The target was a bacterial DUF6602 domain-containing protein. Its site combined a sheet rich in aromatic side chains, a strand with backbone available for pairing, and neighbouring helices and loops.

Target sequence: MEQASAEMSSEYTRIQRRTKEDSGTAGDQGEENWAELLENWLPSNFHIVTKGRIIGHDGKTSPQIDVLVLKSSYPRRLLSKKLYLAAGVLAAFECKNTLKANHIKEAVCTSKIVKSLAEVRSGTPFKELHSPIIYGVLAHSHSWKEANSTPIKNIQNKVTEEDKRLVTHPSQSIDLLCVADLGTWSLFKYTYVDMGEPKYNSGLKGTPMSGYVGFTNKTSGQGEGFTPIGSLIFNLSQRLAWESPEIRSLADYYRCTNLSGVGEGSMRSWSSAIYSNYVREKVERGNYSEFKSWDEWASQFFTS

The starting design was a 68-residue minibinder: MALKEENVVYVPWKREKDGKEENVDAYFFWPPGADPKYADVIVINEKGKVEFHRANEQELRVLEEALR

Predicted structure:
Amino acid sequence: MEQASAEMSSEYTRIQRRTKEDSGTAGDQGEENWAELLENWLPSNFHIVTKGRIIGHDGKTSPQIDVLVLKSSYPRRLLSKKLYLAAGVLAAFECKNTLKANHIKEAVCTSKIVKSLAEVRSGTPFKELHSPIIYGVLAHSHSWKEANSTPIKNIQNKVTEEDKRLVTHPSQSIDLLCVADLGTWSLFKYTYVDMGEPKYNSGLKGTPMSGYVGFTNKTSGQGEGFTPIGSLIFNLSQRLAWESPEIRSLADYYRCTNLSGVGEGSMRSWSSAIYSNYVREKVERGNYSEFKSWDEWASQFFTS
Amino acid sequence: MALKEENVVYVPWKREKDGKEENVDAYFFWPPGADPKYADVIVINEKGKVEFHRANEQELRVLEEALR
């Protein structure tokens, strides 16, 4: 297991050196670095493409997306067309050389568009809280470089603030934000469970919760085998496993490593009315017997 | 009281941290077929603060009691 962490640390060093050497180059080099990372650490039968658009079954399209992860089943003849059917898309990423605060706002807006192209699912907490398409931001660095700056706090506050301001349903939120020299923020969603004798969180039963958890150099200890890109691969692989049973063994393997790091964050509540009546009735009663699938229970620690 | 599913265990727990007691919800999970000592834990307190980490010694004792 330590071999995976060592290989990730080596790749992190190479990517950081390469970014500095190419700092004067246009953003094309940045997204190719991210595409290469994903190709190296995701299953080889997933397809990684750049500069494509997503098209929904109603013909609406996304803006151009810097990096897309496509299902292994995606038709080979369509891989080069740069217009990708939403049903074949697993993940979509915007890439930035230097993350700025306005990029987080833009990413939330784009996430809503991208996820509006995907199938609307119902019947379980997982299906109703999650789009089939993962959306995130991959940045090499950030703009908060002054000596008294608080970049971790600033990013945490900004992503939470824009989510609260712009997102009207938990399925719309950006899922991942990686800043390669700082950390990875992952969106956790949770349906509060009130089975048995809950003595302190009464009144929260069936309440949907969501919040960003930052796995950062501060929380994980630099030089302890942690890297922001390792945490990205961990978090992304766990989410891909929710949708793709074929990756679950690899995702479990990554869980046995130290790639994730240590995360901290805060959750906020949603009205249970964001669920369909069927799901709301079950979760408010604490009846989870119908939700005993791998994706439901594995995801409840990252999502509810 | 604990909720158990295949490789997920929910434990409401009163933990001590920095000399203070607090109520938390702890969710333990580990890969199927792996040793539970490799469990990750998500800890959520009454104020909605969330932590994610590999279960520490105290948390593993809580998990072991829940699995008995």

All structures and binding effects described here were computed rather than measured, so however plausible, they remain predictions.

In the starting model, the binder's fifth strand paired with the target, binder G48, V50 and F52 making backbone hydrogen bonds to target M267, G265 and G263, respectively. Binder D40 formed a salt bridge with target R255, and other side chains rested against target Y200, W297 and F301. Each mutant was made from, and compared with, the best design so far, called the reference.

## Mutant 1: F52H

F52H was predicted to weaken binding greatly. In the fifth strand, binder F52 had nestled among target F188, F215, F234 and F302. The mutant could not be placed reliably on the target, probably because the smaller, more polar histidine suited this cluster of phenylalanines poorly.

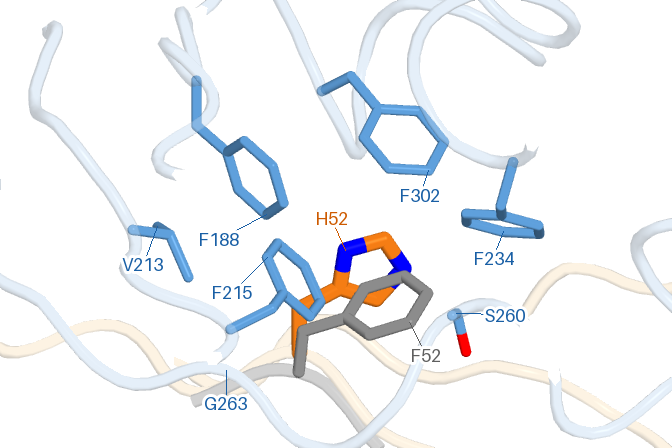
F52H laid onto the reference pose near target F188, F215, F234 and F302, with the old side chain gray, the new one orange and target residues blue. In every panel, a dashed line is a polar contact in that particular model; a bond that most other predictions lack is treated as absent in the text.

## Mutant 2: W13F

W13F, in the second strand, was predicted to weaken binding sharply. Binder W13 had only grazed target Y200, yet the mutant had no dependable pose. So slight a contact did not explain the loss; the tryptophan may have supported the binder's own structure in this sequence.

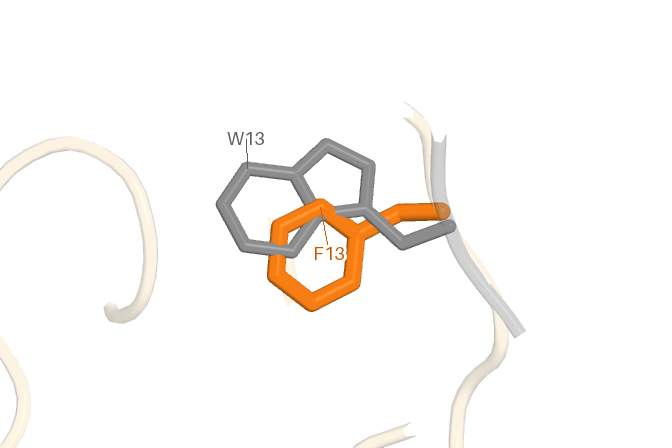
W13F laid onto the reference pose, with no target residue close enough to draw.

## Mutant 3: P12V and E46D

Together, P12V and E46D were predicted to weaken binding. Binder P12, in the second strand, and E46, in a loop, had both leaned on target Y200. In a shifted pose, the valine met target E197 instead, and the shorter aspartate only brushed target K199. Losing cover on the tyrosine ring may have mattered, but neither mutation could be blamed alone.

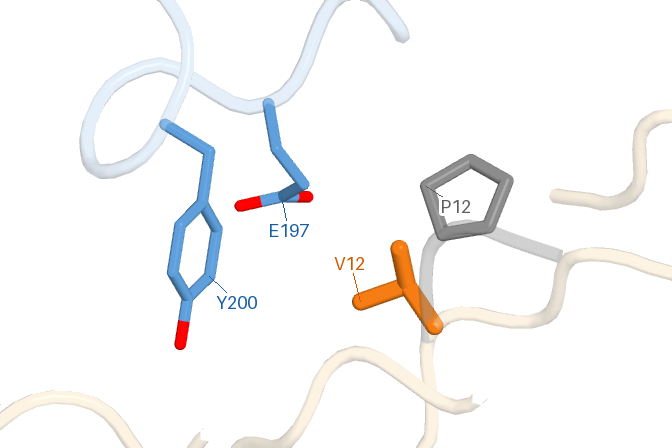
P12V with target E197 and Y200.

## Mutant 4: R54Y

Binding was predicted to weaken greatly with R54Y. Binder R54, in the fifth strand, had hydrogen-bonded to the backbone of target R255 and T257, whereas the mutant gave no trustworthy pose. Arginine's flexible reach and multiple donors suit backbone carbonyls, an arrangement tyrosine probably could not reproduce.

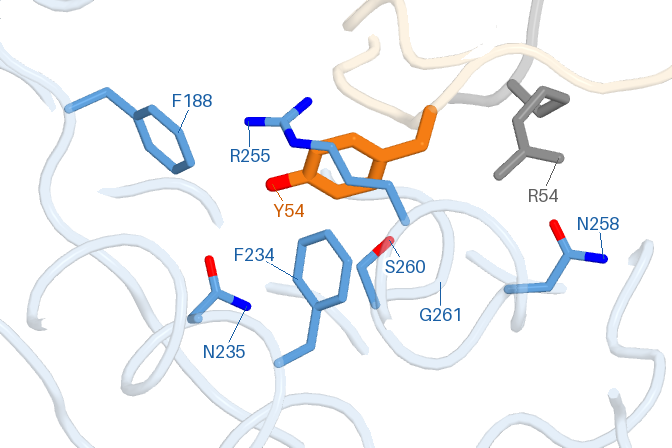
R54Y with target F188, F234, R255 and N258.

## Mutant 5: E46F

The loop mutation E46F was predicted to weaken binding. The glutamate had rested on target Y200, while the phenylalanine merely skimmed target Y192, S202 and L204. Binder D25 also lost its packing against target Y200 and its hydrogen bond to target N201. The new ring apparently buried too little surface to repay those losses.

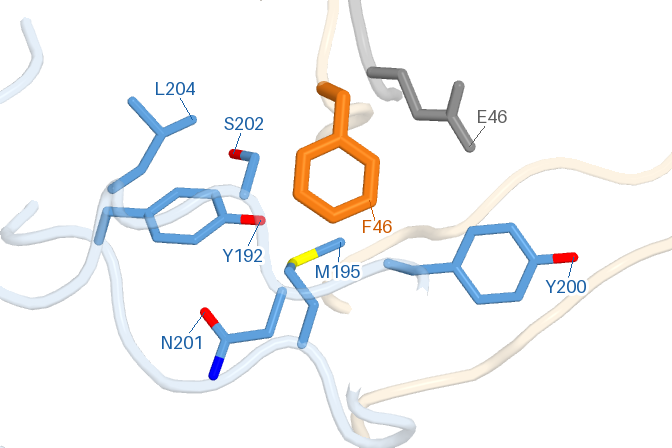
E46F with target Y192, Y200, N201, S202 and L204.

## Mutant 6: M1Q and N23D

Combining M1Q with N23D was predicted to weaken binding. In the third strand, binder D23 kept the asparagine's contact with target Y200 and added a salt bridge to target K199. However, the binder's first residue lost its faint touch on target M195, and binder P12 left target Y200. Exposed salt bridges often gain little over solvation, which may be why this one did not compensate.

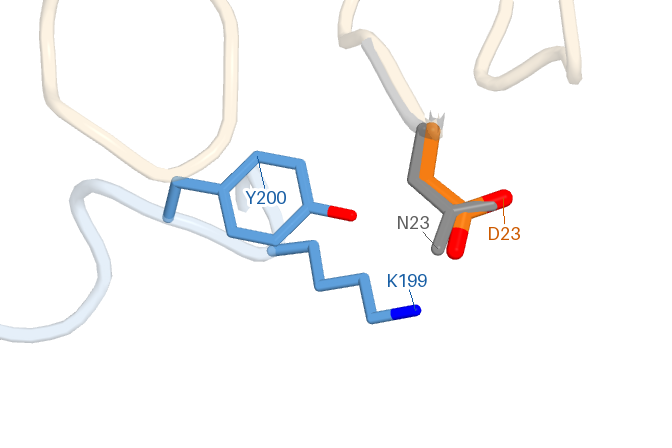
N23D with target K199 and Y200, the old binder laid onto the new pose.

## Mutant 7: G48L

G48L was predicted to strengthen binding, and this mutant replaced the starting design as the reference. The fifth-strand glycine had offered only a backbone hydrogen bond to target M267. Leucine preserved it and added packing against target L204, M209 and M267. Covering this hydrophobic patch probably outweighed the loss of binder P12's contact with target Y200 and binder D25's hydrogen bond to target N201.

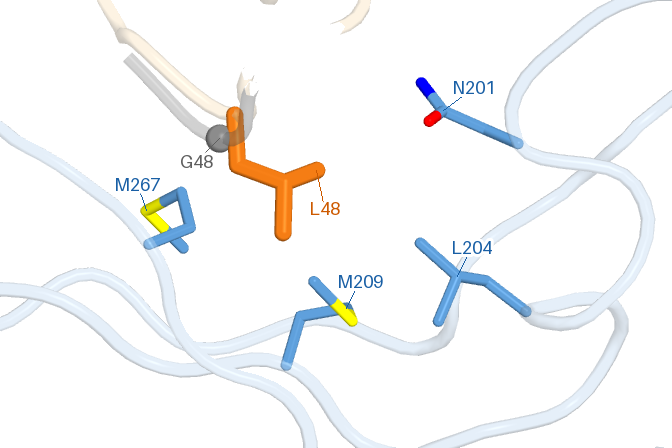
G48L with target N201, L204, M209 and M267.

## Mutant 8: E5L and N45L

E5L with N45L was predicted to weaken binding severely. In the reference, binder E5 in the first strand had no lasting target contact, and binder N45 in the fourth scarcely reached target N201. No reliable pose emerged for the mutant. The contacts did not account for this, though replacing polar residues with leucines might have disturbed the binder's fold.

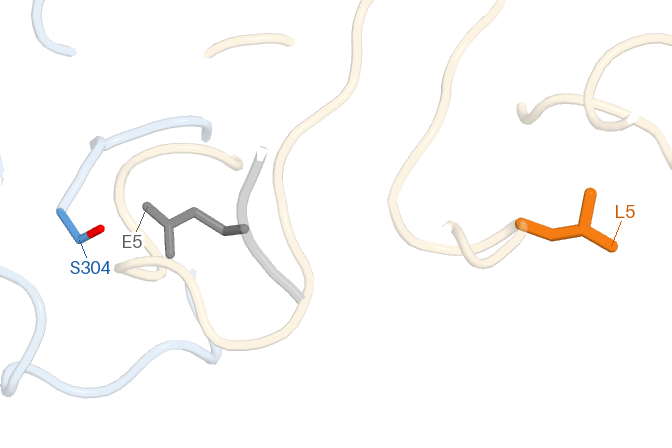
E5L laid onto the reference pose, with target S304.

## Mutant 9: V24I and R54Y

The pair V24I and R54Y was predicted to weaken binding greatly. Binder position 24, in the third strand, lost a marginal contact with target Y200. Binder Y54 lay against target F234, R255 and N258 and kept the hydrogen bond to the backbone of R255, but not that to T257.

Elsewhere, binder K17 gained a salt bridge to target E264, and binder F29 and P31 reached target W297 and W294. Binder P31, I44 and L48 came off target D252, Y190 and M209, respectively. Since R54Y had also fared badly alone, it was the likelier cause, despite its new packing.

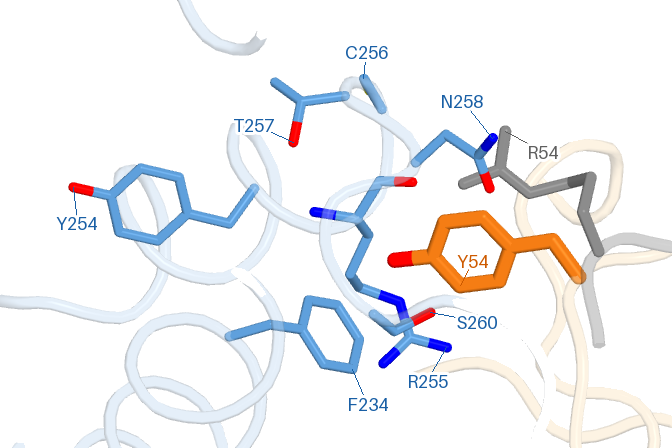
R54Y with target F234, R255, T257 and N258.

## Mutant 10: W13F and Y27K

W13F and Y27K together were predicted to strengthen binding, and both joined G48L in the reference. Binder position 13 had no stable target contact before or after. In the third strand, binder K27 packed against target F301 as the tyrosine had, and added hydrogen bonds to the backbone of target W297 and Q300. The pose shifted: binder Y10 moved from target M195 to F301 and F302, and binder P12 met target S304.

Lysine can lay its hydrocarbon stem on a ring while its amine reaches carbonyls, a plausible source of the gain. Still, Y27K was never tried alone, and W13F alone had been very harmful in the starting design, so the credit belonged to the pair in this background.

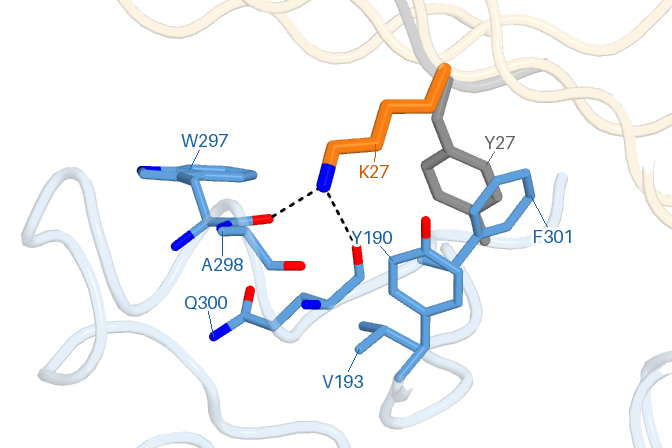
Y27K with target Y190, W297, Q300 and F301.

## Mutant 11: E6I

E6I was predicted to leave binding about the same and was not kept. The loop glutamate had made no persistent target contact, while isoleucine settled against target R255 as the pose shifted. The added contact brought no evident net benefit.

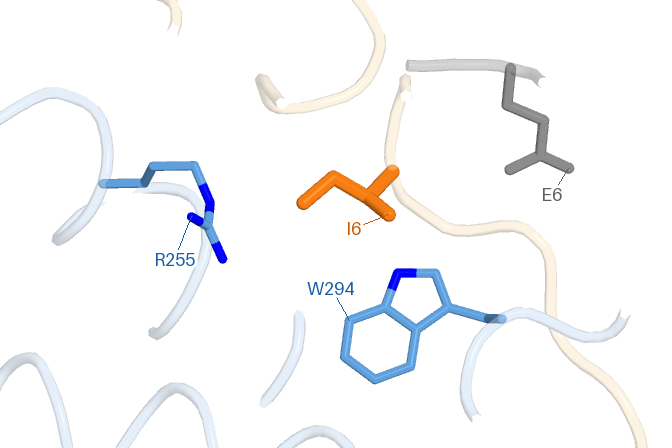
E6I with target R255 and W294, the old binder laid onto the new pose.

## Mutant 12: L3N

Predicted binding hardly changed with L3N, so the reference stood. Binder L3, in the first strand, had packed against target W297 and F302, whereas asparagine found no steady partner. Binder P12 also left target S304, and binder K27 lost its bond to the backbone of target Q300. These contacts therefore seemed dispensable.

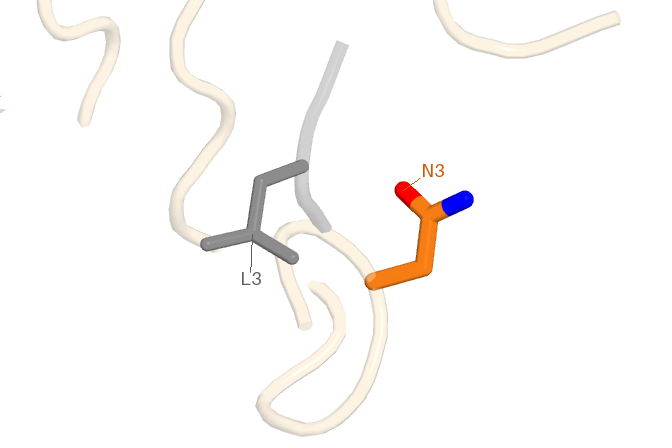
L3N, the old binder laid onto the new pose, with no target residue near enough to draw.

## Mutant 13: I42V

I42V was predicted neither to strengthen nor to weaken binding appreciably, and was set aside. In the fourth strand, valine retained the isoleucine's contacts with target F188 and F301 and also met target Y190. Either branched hydrophobic side chain appeared to suit this aromatic surface.

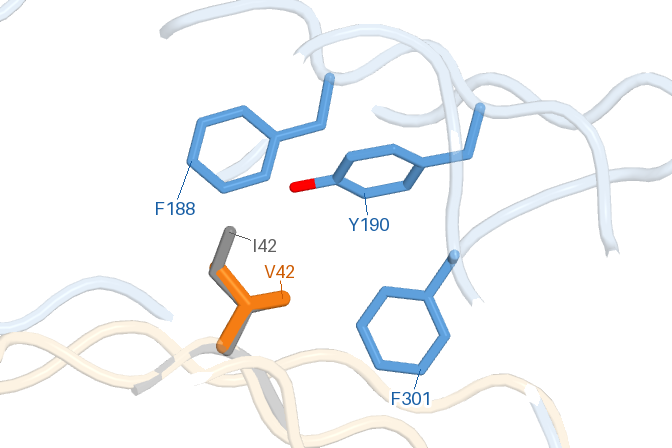
I42V with target F188, Y190 and F301.

## Mutant 14: I44L

With I44L, predicted binding stayed roughly level, and the reference was retained. This fourth-strand position exchanged target F301 for target Y192, M209 and M267, apparently trading one hydrophobic surface for another of similar worth.

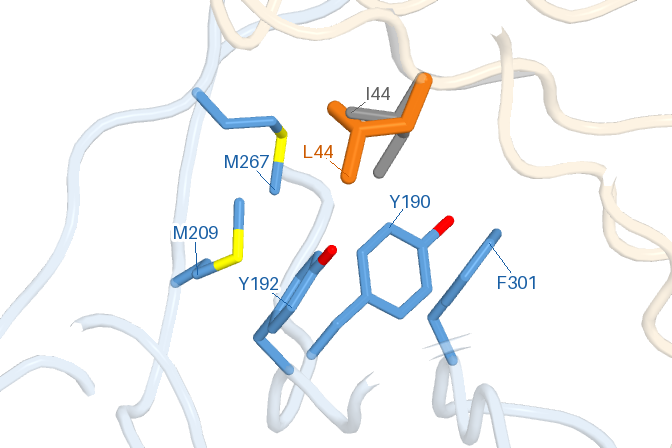
I44L with target Y192, M209, M267 and F301.

## Mutant 15: K49E

K49E had little predicted effect on binding and was not carried forward. Binder K49, in the fifth strand, had hydrogen-bonded to target S266, while glutamate only brushed target G265 and S266. Tolerance of a charge reversal suggested that neither the bond nor the positive charge mattered much.

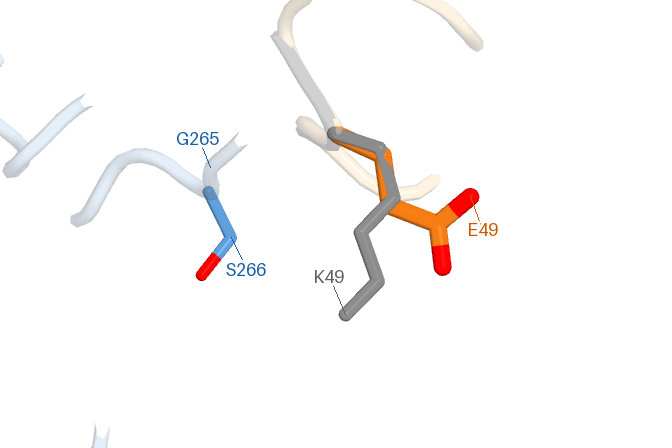
K49E with target G265 and S266.

## Mutant 16: E46D and K49H

E46D with K49H was predicted to leave binding essentially unchanged, and neither was kept. Binder position 46 went from packing against target Y200 to grazing Y200 and N201. Binder position 49 traded its hydrogen bond to target S266 for light contact with target E264, G265 and S266.

Meanwhile, binder P12 moved from target S304 to K199, binder K27 and N45 gained hydrogen bonds to target S299 and N201, and binder D25 left target F301 and T303. The gains and losses may have cancelled.

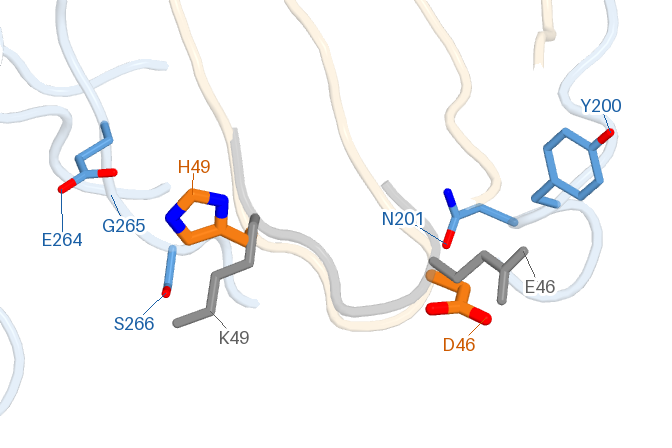
K49H and E46D with target Y200, N201, E264, G265 and S266.

## The final design and the target's preferences

The best design was mutant 10, carrying W13F, Y27K and G48L. It was predicted to bind far more strongly than the start, with a confidently modelled interface.

Final sequence: MALKEENVVYVPFKREKDGKEENVDAKFFWPPGADPKYADVIVINEKLKVEFHRANEQELRVLEEALR

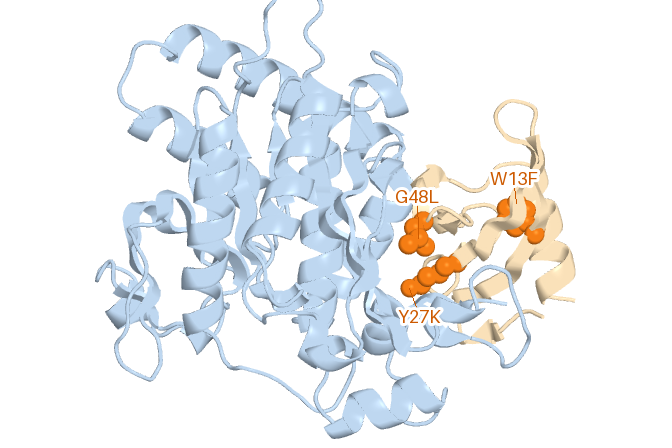
The final complex, with the target pale blue, the binder pale orange and side chains that differ from the start as orange spheres.

The predictions favored a binder strand paired with target G263, G265 and M267. Along it, they favored leucine at binder position 48 against target M209 and M267, phenylalanine at 52 among target F188, F215 and F234, and arginine at 54 bonded to the backbone of target R255. Lysine at binder position 27, lying on target F301 and reaching nearby backbone, was favored together with phenylalanine at 13. Binder V50's packing and binder D40's salt bridge to target R255 appeared in both the starting and final models, but were never tested by mutation.

Binder positions 42 and 44 accepted similar aliphatic side chains, and positions 3, 6 and 49 tolerated larger changes in chemistry. The predictions argued against histidine at binder position 52, tyrosine at 54, phenylalanine at 46 and W13F alone in the starting design. They also disfavored the pairs E5L with N45L, P12V with E46D, and M1Q with N23D.